The starting design was a nanobody of 117 residues, modelled against a DUF2267 domain-containing protein from Rubrobacteraceae.

Target: MQYEEFIDRVQQRAGLDSFSEAEETTQAVLTTLGEYLVGGEGLDLASQLPQGLAEHLRREPPDRPMIYSFPDFLQEIGEREGVNTDEASAHAHAVVSVLQEAVSEGEMDDVRRQFPSEFDPLFD

Starting nanobody: QVQLVESGGGLVQAGGSLRLSCAASGITSRVRVMAWYRQDPGKQRALVARIYRRGSTDYDDSVKGRFTISRDNAKNTVHLQMNSLKPEDTAVYYCNARLFLEREDYWGQGTQVTVSS

In silico complex, binder last:
């Protein structure tokens, strides 16, 4: 899946007004997702994505891993993209749904295994 | 140095209104979010209302429909319009801000709101 198609699908599913807003939303979700992934899983996921998306998952994590509760995960996304937690929840689901179409089932299974069960709504 | 200065607190009778204001100075980057928190004696600060960069909001359920948060991005100010005040709204209210790419919160010194019956 190419960069522009990924962003287009996010824009449509999240109901965003512009391509630029969808880029910002996608960046917020992937950056926050990447902070949760450890053990090179962010790099593995990034290897299946086009340039421009992959770099959000290749960012160096802080010296300590970021561990989010599911509500805190959504709040961080919302603060990054500038929307409230209800909107961030919808946006996160939209981005992850497009991500599941863009990468192999095996890679998505590996990603899902990194998260506690309270995150299951993100992947459904 | 970032400073948050609250104003507008005070004593009001139940059913009355107050407008809290918070001005941020020393801002060197974009403000991600501004919020109002309250603190009851012996408790942790609790969120009352939050406003995000794009203007969307979060409210605690107990104030929803009575309080309105608003923000002036050009002046880096946030306001809390508090209507239909109840004695239960009595607390110290704190302004909060988080800047773009920062993890640390900035806090005001707090303003007392007292609602008498």
């Amino acid at each position: 899946m190419q960069y522009e198609e990924f962003i287009d699908r996010v824009q449509q599913r999240a109901g965003l007004d512009s391509f630029s807003e969808a880029e910002e939303t996608t960046q917020a979700v992937l950056t926050t997702l990447g902070e949760y992934l450890v053990g090179g899983e962010g790099l593995d996921l990034a290897s299946q994505l086009p340039q421009g998306l992959a770099e959000h998952l290749r960012r160096e994590p802080p010296d300590r891993p970021m561990i989010y509760s599911f509500p805190d995960f959504l709040q961080e996304i919302g603060e990054r993209e500038g929307v409230n937690t209800d909107e961030a929840s919808a946006h996160a689901h939209a981005v992850v749904s497009v991500l599941q179409e863009a990468v192999s089932e095996g890679e998505m299974d590996d990603v899902r295994r990194q998260f506690p069960s309270e995150f299951d709504p993100l992947f459904d | 140095q970032v400073q948050l200065v609250e104003s507008g607190g005070g004593l009001v009778q139940a059913g009355g209104s107050l407008r809290l204001s918070c001005a941020a100075s020393g801002i060197t980057s974009r403000v991600r979010v501004m919020a109002w928190y309250r603190q009851d004696p012996g408790k942790q600060r609790a969120l009352v209302a939050r406003i995000y960069r794009r203007g969307s909001t979060d409210y605690d359920d107990s104030v929803k429909g009575r309080f309105t948060i608003s923000r002036d991005n050009a002046k880096n100010t946030v306001h809390l319009q508090m209507n239909s005040l109840k004695p239960e709204d009595t607390a110290v209210y704190y302004c909060n801000a988080r800047l773009f790419l920062e993890r640390e919160d900035y806090w005001g010194q707090g303003t007392q709101v007292t609602v008498s019956s």

The nanobody sat on an acidic surface. Arg32 in CDR1 and Arg98 in CDR3 formed salt bridges with the target's helical Glu79, while CDR2 lay along the target's loop from Gly82 to Asn84. Numbering is sequential along each chain, not an antibody scheme. All structures and binding effects here were computed, not measured. Each design was compared with the best so far, the incumbent.

## Design 1: Arg53Asn

Arg53Asn, in CDR2, ranked lower than the start. The arginine had formed a salt bridge with the target's Glu24 and a hydrogen bond to its Glu81 backbone. The variant could not be placed reliably, perhaps because short, neutral asparagine offered acidic neighbours no opposite charge.

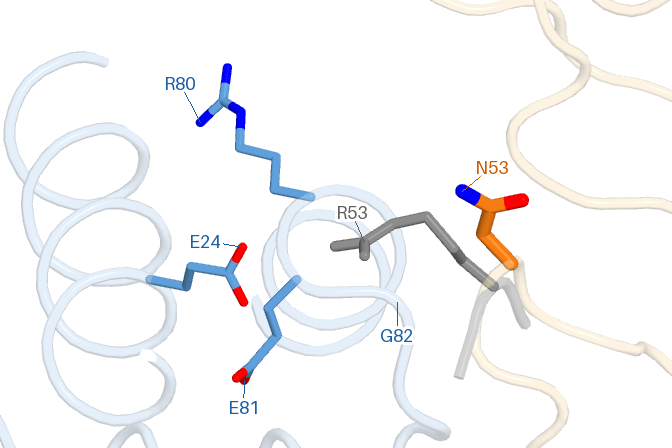
Arg53Asn near Glu24 and Glu81, with the old side chain gray, the new one orange and target residues blue. Throughout, dashed lines are the polar contacts of just the one model drawn; the discussion ignores those that don't recur across predictions.

## Design 2: Asp58Tyr

With Asp58Tyr, also in CDR2, predicted binding was weaker. Aspartate had hydrogen-bonded to the target's Thr85. A bulky ring may have fitted poorly there, but the variant's position was too uncertain to tell.

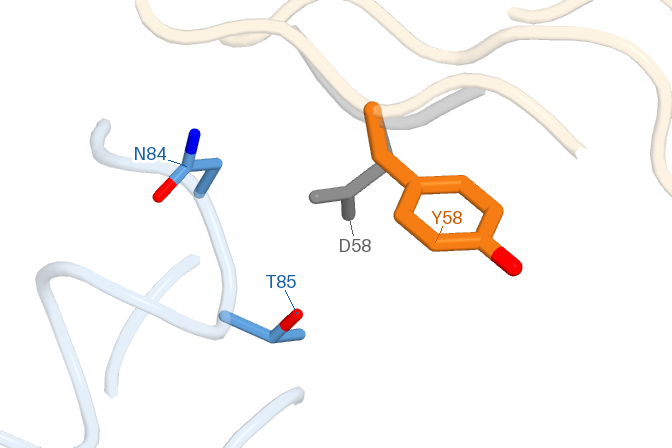
Asp58Tyr, overlaid on the earlier pose, beside the target's Asn84 and Thr85.

## Design 3: Arg50Lys

The CDR2 mutation Arg50Lys ranked far higher and became the incumbent. Arginine had only grazed the target's Gln75, whereas lysine formed a salt bridge with Glu79. The charge was the same, so the gain plausibly came from placing it better. Other contacts shifted too: the nanobody's Arg54 gained a bridge to the target's Asp17, while Arg53 lost its bridge to Glu24.

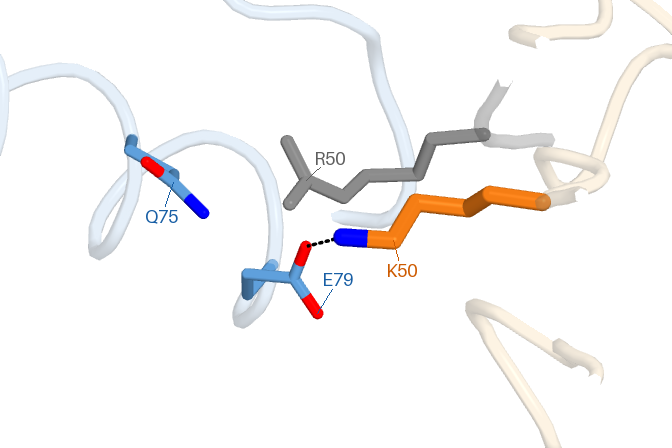
Arg50Lys with the target's Gln75 and Glu79.

## Design 4: Arg54Ser

Arg54Ser, in CDR2, weakened predicted binding. Arginine had paired with the target's Asp17 and Glu21. Serine instead made a backbone hydrogen bond with Gly82, packed against Val83 and hydrogen-bonded to Glu87. In this background, those contacts apparently did not repay the lost charge pairing.

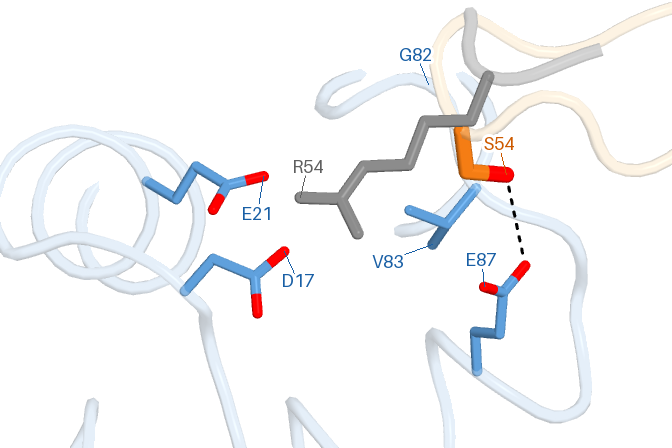
Arg54Ser among the target's Asp17, Glu21, Gly82, Val83 and Glu87.

## Design 5: Phe100His

Phe100His, in CDR3, ranked far lower. Phenylalanine had rested against the target's Glu24 and Glu81, but histidine kept no consistent contact, and the nanobody's Arg32 lost its bridge to Glu24. Glutamate has a nonpolar stem, which may favor a nonpolar ring beside it.

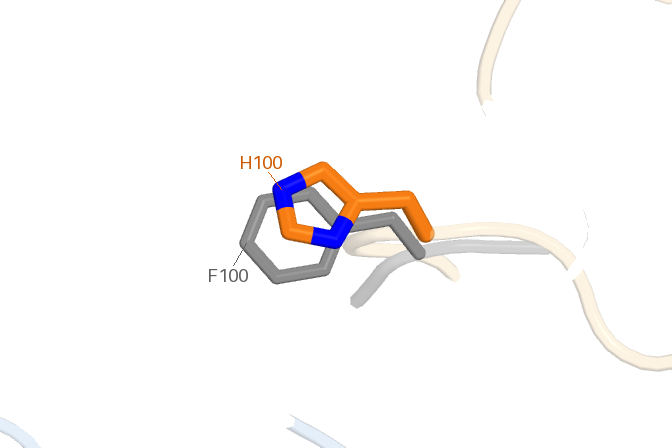
Phe100His, with the old binder overlaid on the new pose and no target residue near enough to draw.

## Design 6: Arg98Lys

Predicted binding was much weaker with Arg98Lys in CDR3. Arginine had bridged both Glu76 and Glu79 of the target, despite the like charge of nearby Arg80. The lysine variant found no dependable pose, suggesting that arginine's broad, forked tip mattered as well as its charge.

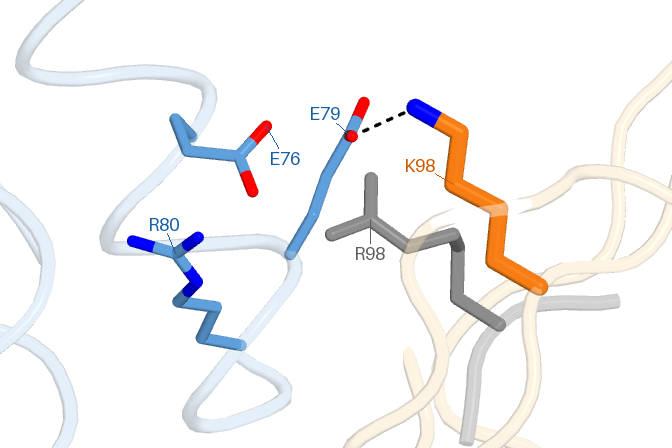
Arg98Lys near the target's Glu76, Glu79 and Arg80.

## Design 7: Arg32His

Arg32His, in CDR1, ranked below the incumbent. Histidine kept arginine's packing against the target's Glu81 and Gly82 and added hydrogen bonds to their backbones, but gave up the salt bridge with Glu24. The nanobody's Arg53 also lost several contacts. A short, mostly neutral ring seemed an incomplete substitute.

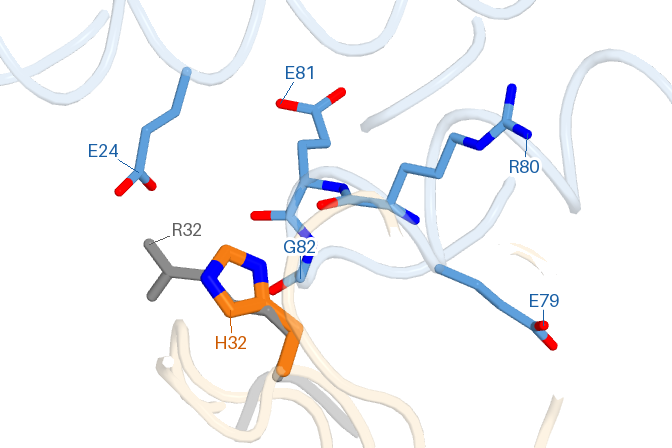
Arg32His with the target's Glu24, Glu81 and Gly82.

## Design 8: Arg103Ser

Arg103Ser, in CDR3, made predicted binding far weaker. In the incumbent, this arginine lay close to the target's Arg80, so removing it might have been expected to ease repulsion. Yet the variant had no well-defined placement, and the contacts did not explain why.

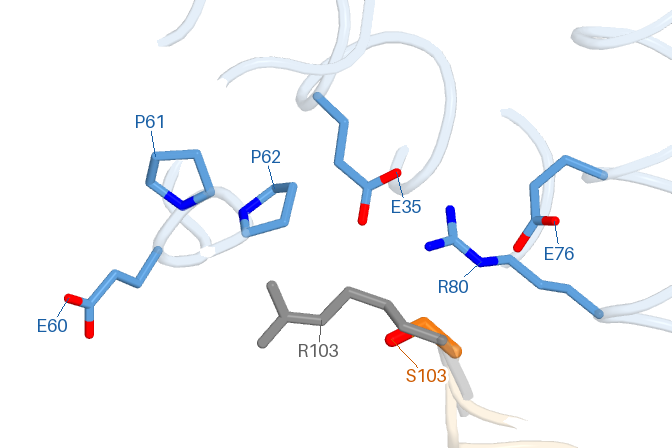
Arg103Ser, overlaid on the earlier pose, near the target's Glu35, Pro62, Glu76 and Arg80.

## Design 9: Arg53Lys

Arg53Lys ranked higher and was carried forward with Lys50. Lysine preserved arginine's salt bridge with the target's Glu21 and its contacts with Glu81 and Gly82, then added a bridge to Glu24. Together with the asparagine result, this suggested that the position favored a long, positive side chain.

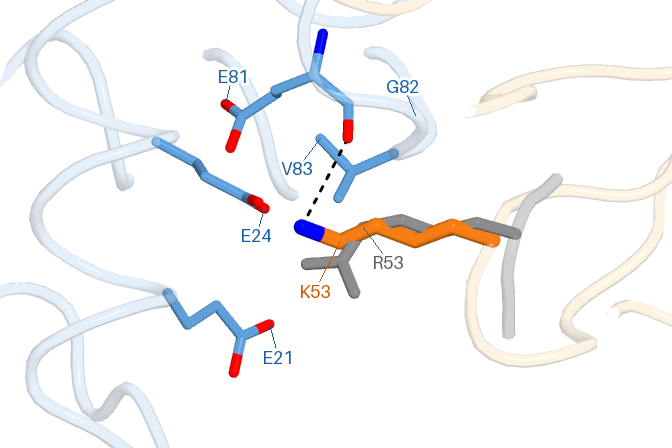
Arg53Lys among the target's Glu21, Glu24, Glu81 and Gly82.

## Design 10: Arg103Val

With Arg103Val, the design ranked far lower. In the new incumbent, arginine packed against the target's Met66 and hydrogen-bonded to Tyr68, while valine merely brushed Arg80. Like serine, it may have lacked the necessary reach and polar tip.

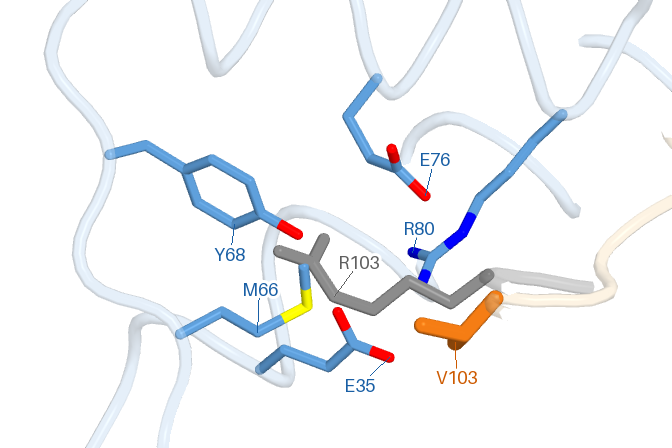
Arg103Val near the target's Met66, Tyr68 and Arg80.

## Design 11: Val33Tyr/Glu102Ser/Arg103Ala

Val33Tyr/Glu102Ser/Arg103Ala gave much weaker predicted binding. In CDR1, Val33 had nestled against the target's Glu79 and Gly82. In CDR3, Glu102 had hardly met the target, while Arg103 had reached its Met66 and Tyr68. The variant's pose was unresolved. Losing Arg103 fitted earlier results, but the three effects could not be separated.

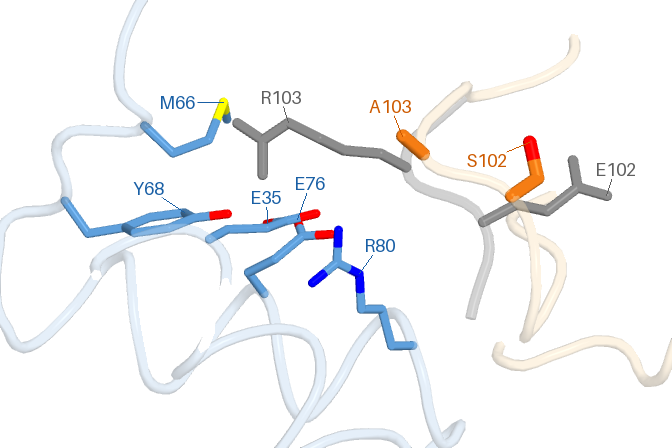
Arg103Ala and Glu102Ser, overlaid on the earlier pose, near the target's Met66, Tyr68, Glu76 and Arg80.

## Design 12: Arg32Lys/Phe100Tyr/Leu101Ile

Arg32Lys/Phe100Tyr/Leu101Ile ranked well below the incumbent, a large drop for conservative mutations. Lys32 retained the bridge to the target's Glu24 but stopped packing against Glu81 and Gly82. Tyr100, like histidine before it, made no lasting contact. Ile101 lost leucine's packing on the target's Ala28 and a backbone hydrogen bond with Arg80. Any of these could have contributed.

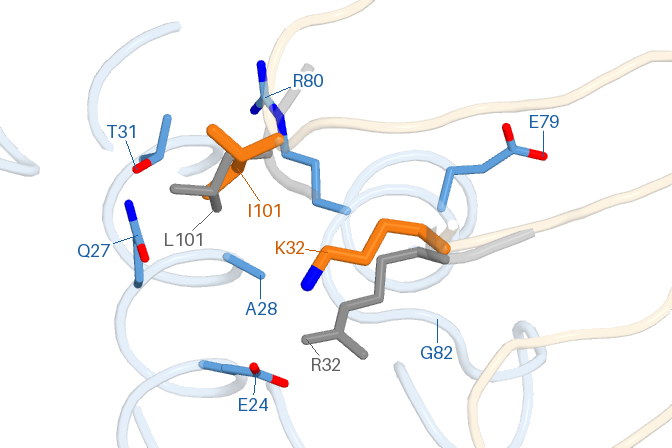
Leu101Ile and Arg32Lys with the target's Glu24, Gln27, Ala28, Arg80 and Gly82.

## Design 13: Val31Ile/Arg54Ser/Asp58Glu

Val31Ile/Arg54Ser/Asp58Glu strengthened predicted binding, and all three mutations joined the incumbent. Position 31 in CDR1 stayed clear of steady contact, and position 58 still only skimmed the target's Asn84. Ser54 again traded bridges to the target's Asp17 and Glu21 for contacts with Gly82, Val83 and Glu87, while the nanobody's Ser56 gained hydrogen bonds to Asn84 and Glu87.

Arg54Ser alone had ranked lower with similar contacts, which left the reversal unexplained. The accompanying mutations, or the Lys53 now next door, may have changed the balance.

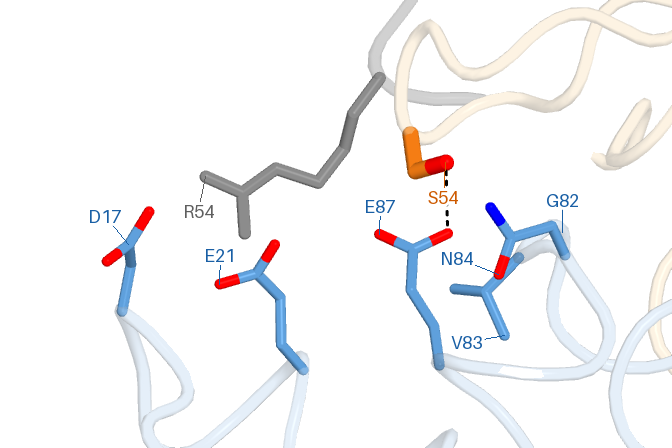
Arg54Ser among the target's Asp17, Glu21, Gly82, Val83, Asn84 and Glu87.

## Design 14: Arg32Leu/Tyr52Met/Arg103Leu

Arg32Leu/Tyr52Met/Arg103Leu ranked far lower, and no convincing pose emerged. Arg32 had bridged the target's Glu24, Tyr52 in CDR2 had covered its Gly82 to Asn84, and Arg103 had leaned on its Pro62 and Met66. Stripping positive charge probably suited this acidic surface poorly, though no single mutation could be blamed.

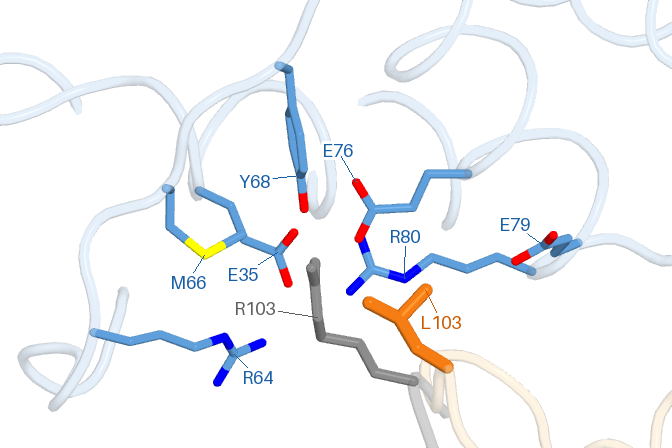
Arg103Leu near the target's Glu35, Met66, Glu76 and Arg80.

## Design 15: Leu101Phe

For Leu101Phe in CDR3, predicted binding was far weaker. Leucine had fitted against the target's Gln27 and Ala28 while its backbone hydrogen-bonded to Arg80. The variant's placement was uncertain, but a rigid ring may have been the wrong shape for that space.

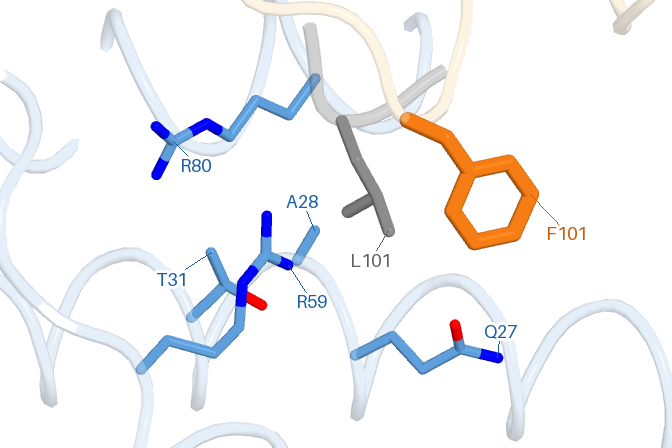
Leu101Phe, overlaid on the earlier pose, near the target's Gln27, Ala28 and Arg80.

## What the target wants

The best was design 13, carrying Val31Ile/Arg50Lys/Arg53Lys/Arg54Ser/Asp58Glu. It ranked far higher than the start, with a confidently predicted interface.

Final nanobody: QVQLVESGGGLVQAGGSLRLSCAASGITSRIRVMAWYRQDPGKQRALVAKIYKSGSTEYDDSVKGRFTISRDNAKNTVHLQMNSLKPEDTAVYYCNARLFLEREDYWGQGTQVTVSS

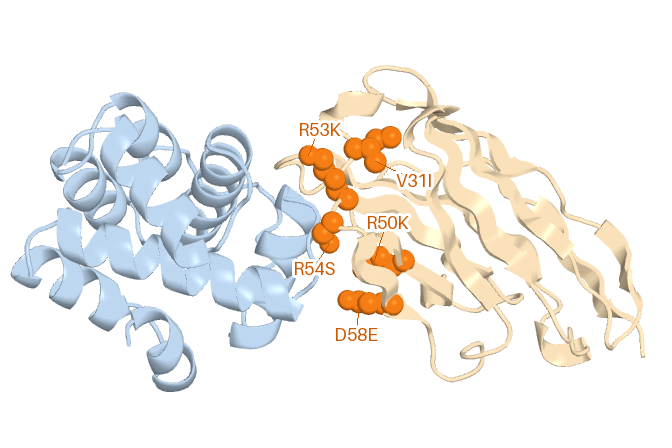
The final complex, with the target pale blue, the binder pale orange and side chains that differ from the start as orange spheres.

The predictions favored carefully placed positive charges: the nanobody's Arg32 against the target's Glu24, Lys50 against Glu79, and Arg98 against Glu76 and Glu79. Lysine and arginine were not interchangeable. Lysine was preferred at 50 and 53, although Lys53 ended with only its Gly82 contacts, and arginine was preferred at 98.

Along the target's Gly82 to Glu87, the favored design used Tyr52 for packing and serines at 54 and 56 for hydrogen bonds, with Ser54 favored only alongside other mutations. In CDR3, nonpolar Phe100 lay against the target's Glu24 and Gln27, Leu101 against Gln27 and Ala28, and long Arg103 against Pro62 and Met66.

The predictions argued against neutral replacements at binder positions 32 and 53, more polar rings at 100, bulky rings at 58 and 101, and giving up Arg103, even with the target's Arg80 close by.